Student: The target is a YqcC-like domain-containing protein from Vibrio.

Target sequence: MVPYLPISSRFFFMSKYYQLNQSLNELEQCLKMLQLWQDRPPSVQDLSSQQPFAVDTLLPEQWLQWIFIPQMRQRMLTATVPSGFAMTPYFIEAWQDNPGYQPVIATLIKIEEHCRGA

Starting binder sequence: MSEKEEYRKAYIHLEAYLFYALKMRKGKKLSPKEQREYDFAKREVDEFMEKKGIDNEELPFQIAKILSQPDQ

A model of the two together, with the target as the first chain:
């Protein structure tokens, strides 16, 4: 008899999630320090956008607060965090008139780096 | 076309779509050429998402999946 260990349980012990969690907390703090963090959610209709980044209904910072951060935190709990992505070009384009938001972009780059790899 | 190349093509269309969508959100009108490029990119993204069974809860992570290549 050969004992069987599920492959998925081994992914829960990867240190990447610890550092990813720290970077998501940093993202939240950056948004708060820049007064971009909202106390009230957008409408259910706006949150239900079928467009990438909810570009038709949400500001970029709203998408981060109400869609991205909760989804990443949930995916860490279920070990379904995607590997490899590049979302920063959207925020660079959207915030080209807001150079004070560079700390948010820098944090997003760190998040992308923590999600790189198998 | 390989599956990787299919995903890279979808990302190119996504970038074009987002670029023009942001321009319109800022109140700018698209030229007729820009409108055609926007319409084409949007159609390609919509078709790709439908083909892969992507819904809006998966949208940010489908971008990640599209770009799941080693950094360059």
């Amino acid at each position: 008899m050969v004992p069987y260990l599920p492959i998925s349980s081994r992914f829960f012990f990867m240190s990447k999630y610890y550092q990813l969690n720290q970077s998501l907390n940093e993202l939240e703090q950056c948004l708060k320090m820049l007064q971009l963090w909202q106390d009230r959610p957008p409408s259910v209709q706006d949150l239900s956008s079928q467009q990438p980044f909810a570009v038709d209904t949400l500001l970029p910072e709203q998408w981060l607060q109400w869609i991205f951060i909760p989804q990443m935190r949930q995916r860490m709990l279920t070990a379904t965090v995607p590997s490899g992505f590049a979302m920063t070009p959207y925020f660079i384009e959207a915030w080209q008139d807001n150079p004070g938001y560079q700390p948010v972009i820098a944090t997003l780059i760190k998040i992308e780096e923590h999600c790189r790899g198998a | 076309m390989s599956e990787k190349e299919e995903y890279r093509k979808a990302y190119i269309h996504l970038e074009a779509y987002l670029f023009y969508a942001l321009k319109m959100r800022k109140g700018k009108k698209l030229s007729p050429k820009e409108q055609r490029e926007y319409d084409f990119a949007k159609r390609e993204v919509d078709e790709f998402m439908e083909k892969k069974g992507i819904d809006n809860e998966e949208l940010p992570f489908q971008i990640a999946k599209i770009l799941s290549q080693p950094d360059q």

Tutor: The structures and binding changes we discuss are computational predictions, not experimental observations.

Student: The first trial is Y11S, in binder helix 1, where the tyrosine only grazes target P89. Is this mutation predicted to make a better binder?

Tutor: No, it's about the same, so the starting design remains our reference, the best so far. S11 has no steady target contact, and binder R25 loses its packing against target L59. The tyrosine ring seems to contribute little here.

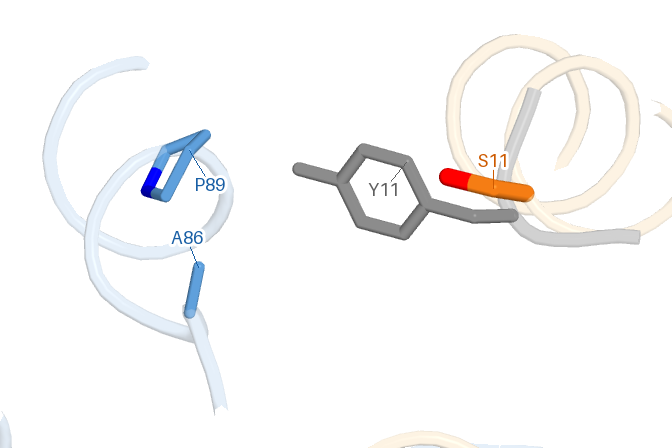
Y11S near target A86 and P89, with the old side chain gray, the new one orange and target residues blue. These views use one predicted model apiece and draw its polar contacts as dashes; the description keeps to bonds found in a majority of the models.

Student: Binder R25, in helix 1, hydrogen-bonds to the backbone of target V55 and L58 and lies against L58 and L59. Could you tell me whether R25Y tends to improve or spoil predicted binding?

Tutor: It tends to spoil it. No reliable bound arrangement emerges. Arginine is long, flexible and can donate hydrogen bonds to several backbone carbonyls, which a stiff tyrosine probably cannot reproduce.

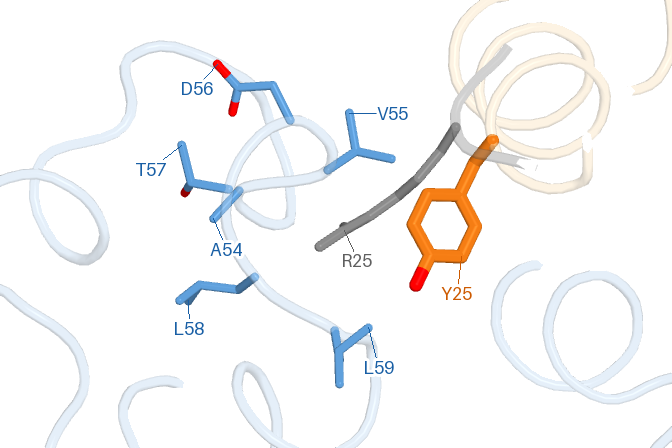
R25Y beside the target stretch from A54 to L59.

Student: Binder K26, next along the helix, brushes target E93, A94 and Q96. Rate K26N as positive, negative or null for predicted affinity.

Tutor: Negative, most likely. The variant cannot be placed on the target with confidence. Such light contacts hardly explain that, though lysine's reach and positive charge may be useful near the acidic E93.

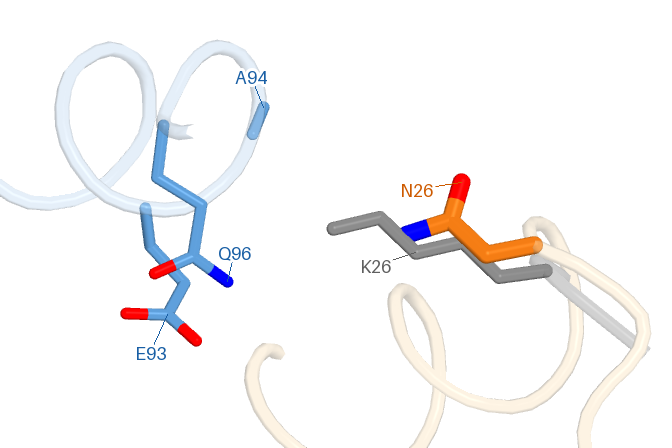
K26N with target E93, A94 and Q96.

Student: Binder L22, in helix 1, rests against target V55, Y90, E93 and A94. Does L22R make a better binder in the predictions?

Tutor: No, a worse one. Its position on the target is uncertain, so I can't name new contacts. Perhaps the long, positively charged arginine is hard to accommodate in the space leucine occupies.

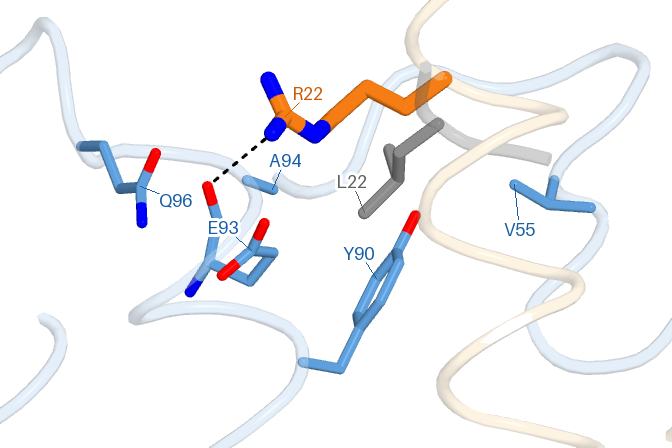
L22R with target V55, Y90, E93, A94 and Q96.

Student: Back at binder K26, with its light touch on target E93, A94 and Q96, is K26H expected to improve or spoil binding?

Tutor: To spoil it, again with no convincing complex. Histidine and asparagine are both shorter than lysine, and neither carries a dependable positive charge. That fits a role for reach or charge without separating them.

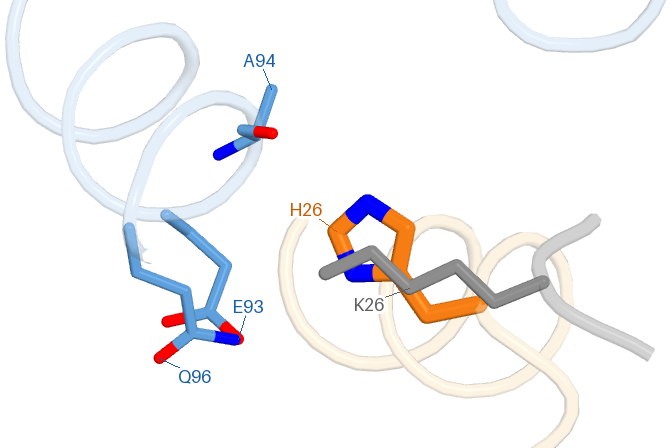
K26H with target E93, A94 and Q96.

Student: Binder L18, in helix 1, nestles among target F53, V55 and Y90. How would you rate L18Q for affinity?

Tutor: Most likely negative, by the prediction, and the binding geometry is unresolved. Those target residues form a largely hydrophobic patch, where glutamine's amide would probably give up water without finding good replacement hydrogen bonds.

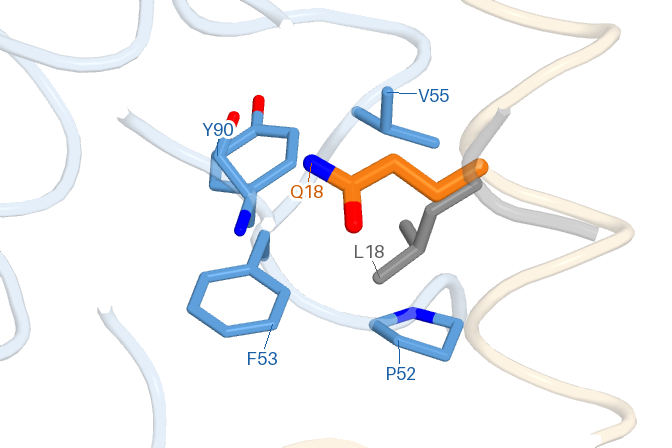
L18Q, overlaid on the reference's pose, with target P52, F53, V55 and Y90.

Student: Binder F19, also in helix 1, leans on target E93. Does F19D give a better predicted binder?

Tutor: No, a worse one, with no trustworthy placement. Aspartate removes a broad packing surface and puts a negative charge near a glutamate. Either could account for the loss.

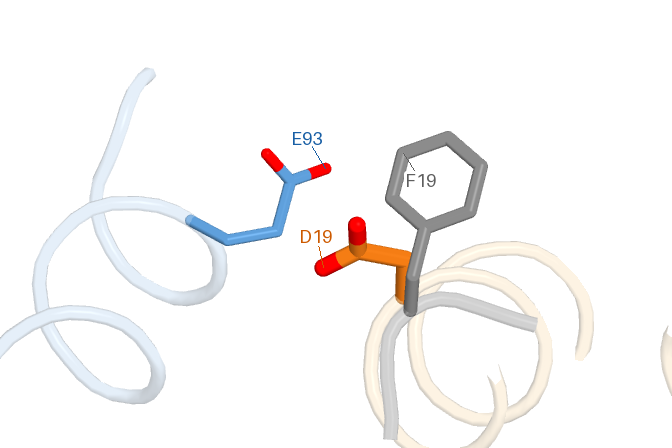
F19D with target E93.

Student: In helix 3, binder F61 sits against target P82. I'd like to know whether F61L tends to improve or spoil modelled binding.

Tutor: It tends to spoil it, and how the variant would sit is unclear. Leucine is still hydrophobic, so the size or flat face of phenylalanine probably matters. Aromatic rings often stack well against proline.

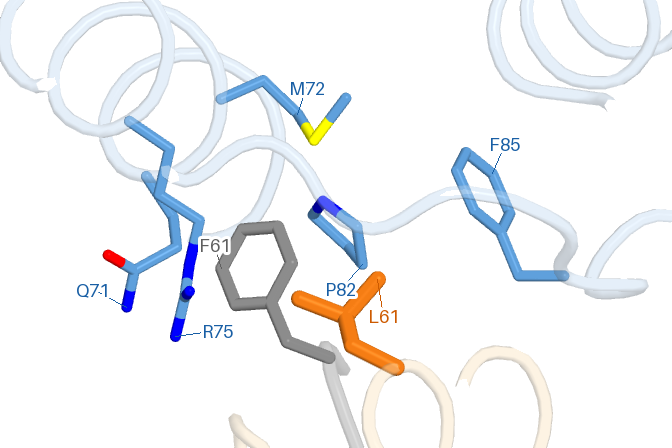
F61L with target Q71, M72, R75, P82 and F85.

Student: L18A returns to the binder leucine that contacts target F53, V55 and Y90. Positive, negative or null for predicted affinity?

Tutor: Negative, most likely, with no well-defined complex. Alanine is nonpolar but probably too small to reach the patch. Together with L18Q, this suggests the position needs both bulk and hydrophobicity.

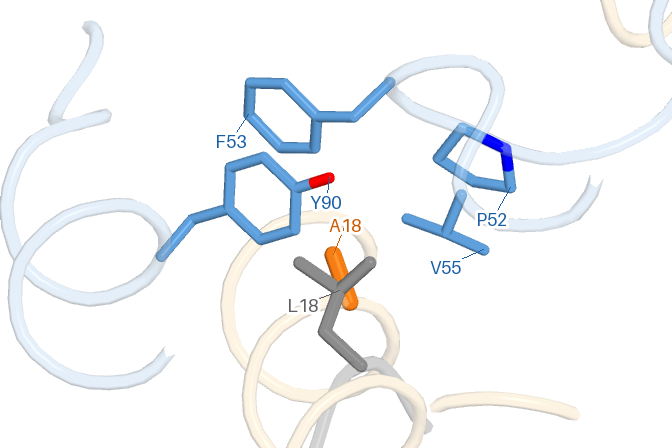
L18A with target P52, F53, V55 and Y90.

Student: Binder N56, in helix 3, hydrogen-bonds to the backbone of target S49 and touches Q50. Does N56G make this a better binder?

Tutor: Yes, it's predicted to be far better, and it becomes the reference. G56 makes a backbone-to-backbone hydrogen bond with target Q50. Elsewhere, binder Y11 now meets target A86, binder D46 hydrogen-bonds to target Q51, and binder M49 packs against target P52. Having no side chain and more backbone freedom, glycine may let the binder settle closer to this target loop.

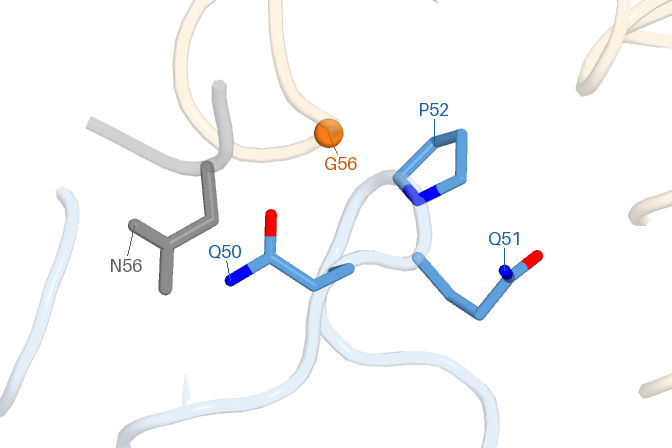
N56G, with the old binder overlaid on the new pose, beside target Q50, Q51 and P52.

Student: Binder Q35, in helix 2, has no lasting contact with the target. Does Q35K tend to improve or spoil predicted binding?

Tutor: It seems to do neither, so the reference stays. Lysine makes no steady contact either, and its charge is presumably too far away to matter.

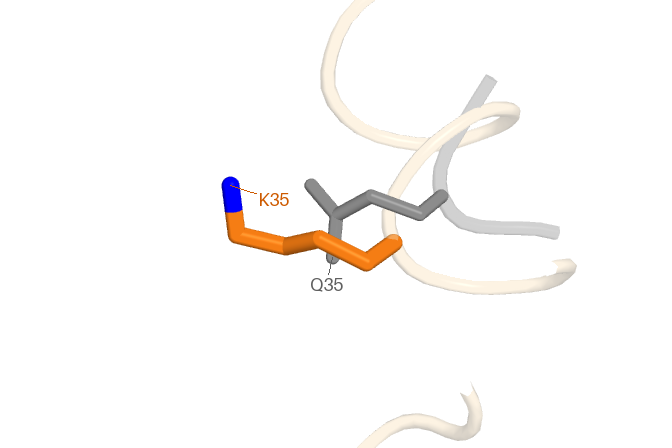
Q35K, with no target residue close enough to be drawn.

Student: Binder E57, in helix 3, lies against target I67. Rate E57L for affinity.

Tutor: Most likely positive, with a large predicted gain. The reference now carries N56G and E57L. L57 packs against target Q71 instead. That swap alone says little about the size of the gain, but with target W63 and I67 nearby, a nonpolar side chain is probably easier to bury than a charged one.

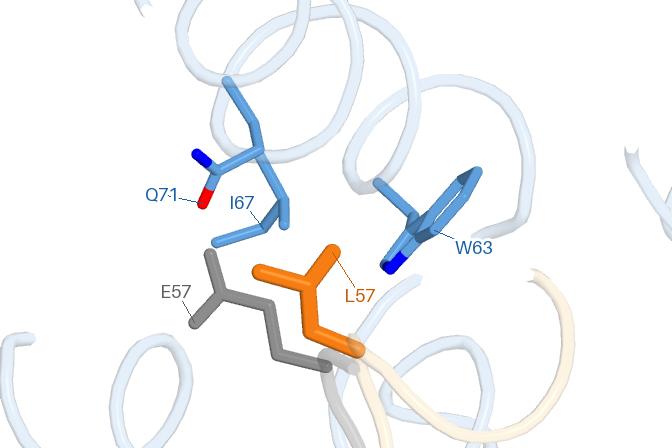
E57L with target W63, I67 and Q71.

Student: In this reference, binder L22 contacts target Y90, E93 and A94. Is L22D predicted to make a better binder?

Tutor: No, it's about the same, and leucine stays. D22 keeps only the A94 contact. Binder R25 gains a hydrogen bond to target Y90 and loses the one to the L58 backbone, while binder K26 shifts its bond from the backbone of target E93 to that of A94. These adjustments may offset the lost packing. So L22R may reflect length or positive charge more than a need for leucine, though it was made in a different reference.

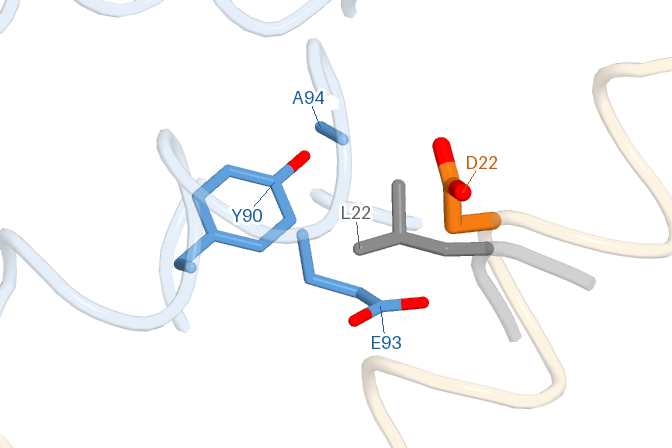
L22D with target Y90, E93 and A94.

Student: Binder M49, in helix 2, presses on target P52. Would M49N tend to improve or spoil binding?

Tutor: It's predicted to spoil it badly. N49 has no steady target contact. Binder Y11 loses its packing with target A86, binder Y17 its packing with target Q51, and binder P60 its backbone hydrogen bond with target A86, although binder L57 picks up target I67. A short polar side chain probably cannot cover the proline, and the effect seems to spread across the interface.

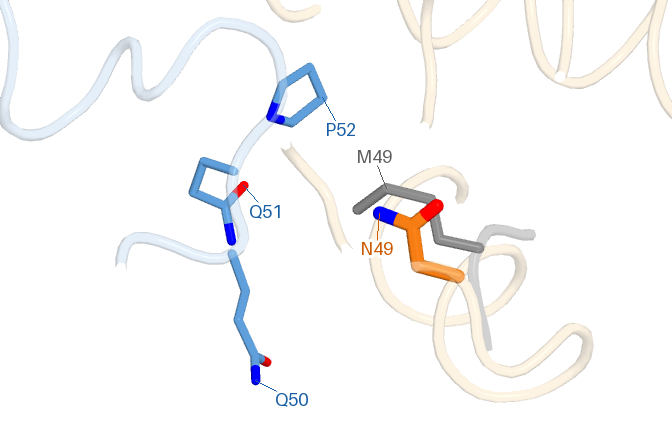
M49N with target Q50, Q51 and P52.

Student: Binder Y17, in helix 1, hydrogen-bonds to target Q51 and lies across Q51, P52 and V55. Is Y17R positive, negative or null for computed affinity?

Tutor: Strongly negative, most likely. R17 still hydrogen-bonds to Q51, but the ring's packing is gone. Binder V45 also leaves target P52, and the hydrogen bonds from binder D46 to target Q51 and binder P60 to target A86 disappear, while binder F61 gains target M72. The aromatic surface appears to supply something the hydrogen bond alone cannot.

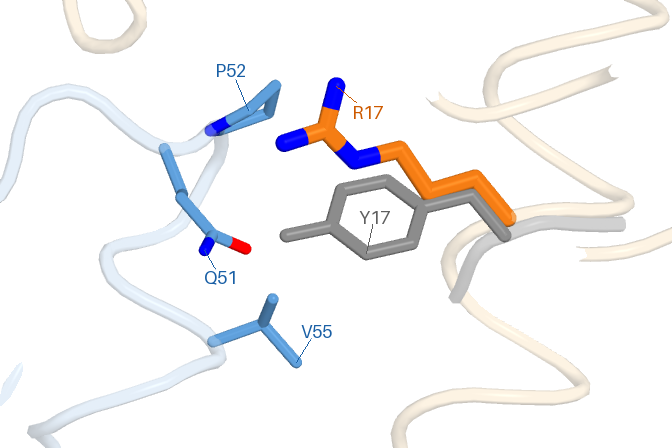
Y17R with target Q51, P52 and V55.

Student: Binder L57 rests on target Q71. Does L57M make a better binder, as modelled?

Tutor: No, it's much the same, so the reference keeps leucine. Methionine contacts Q71 too, suggesting that either nonpolar side chain suits this spot better than glutamate.

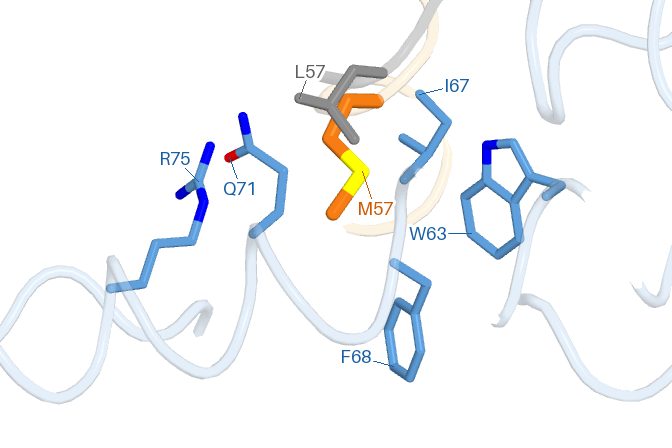
L57M with target W63, I67, F68, Q71 and R75.

Student: Binder P60, in helix 3, touches target F53 and A86 and shares a backbone hydrogen bond with A86. Could you tell me whether P60I tends to improve or spoil binding?

Tutor: It tends to improve predicted binding, and this variant becomes the reference. I60 packs against target P52 and F53, giving up the A86 contacts. Binder L57 gains target W63, binder F61 gains target M72, and binder K65 forms a backbone-to-backbone hydrogen bond with target G84. Binder Y11 and A64 lose their packing with target A86 and G84, respectively. The branched isoleucine may fit the hydrophobic loop better, and removing proline may also relax the helix.

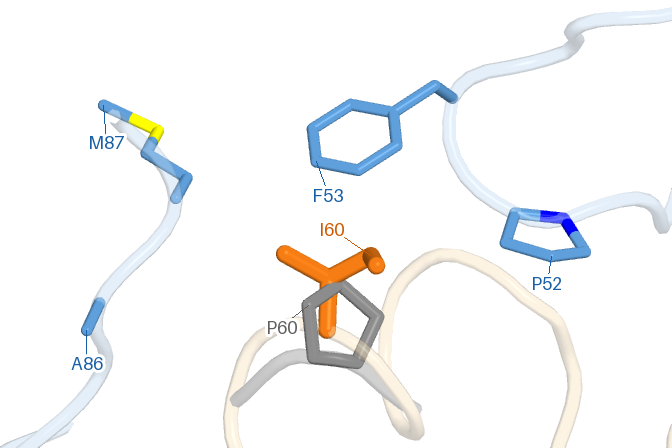
P60I with target P52, F53, A86 and M87.

Student: Which design is best overall?

Tutor: The one carrying N56G, E57L and P60I. It is predicted to bind far better than the start, and its interface is modelled with confidence.

Final binder sequence: MSEKEEYRKAYIHLEAYLFYALKMRKGKKLSPKEQREYDFAKREVDEFMEKKGIDGLELIFQIAKILSQPDQ

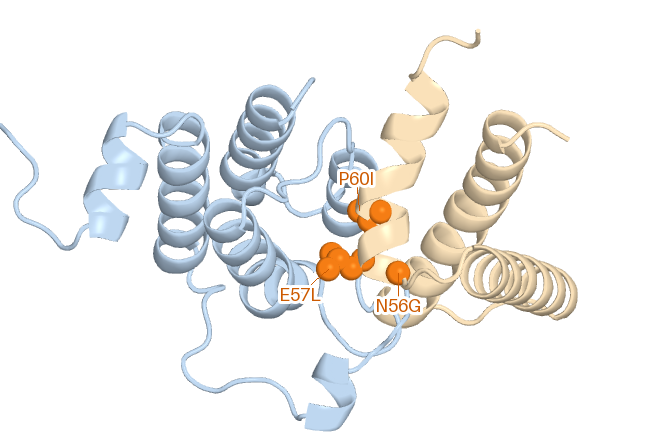
The whole final complex, with the target pale blue, the binder pale orange and side chains that differ from the start as orange spheres.

Student: What does this target want from a binder?

Tutor: The predictions favor hydrophobic cover for the target loop containing P52, F53 and V55. On the binder, that means an aromatic ring at 17, a bulky nonpolar residue at 18, methionine at 49 and isoleucine at 60. They also favor glycine at 56, bonded to the backbone of target Q50, and arginine at 25, reaching the backbone of target V55 and L58.

Along binder helix 3, they favor leucine or methionine at 57, near target Q71, and phenylalanine at 61, which ends up among target F68, M72, R75, P82 and F85. Near target E93, they favor keeping binder F19 and K26. Binder positions 11 and 35 tolerate the mutations tried, and 22 accepts aspartate in the one setting tested.

The predictions argue against polar or charged replacements at binder positions 17, 18 and 49, smaller side chains at 18, 26 and 61, acids at 19 and 57, arginine at 22 and tyrosine at 25.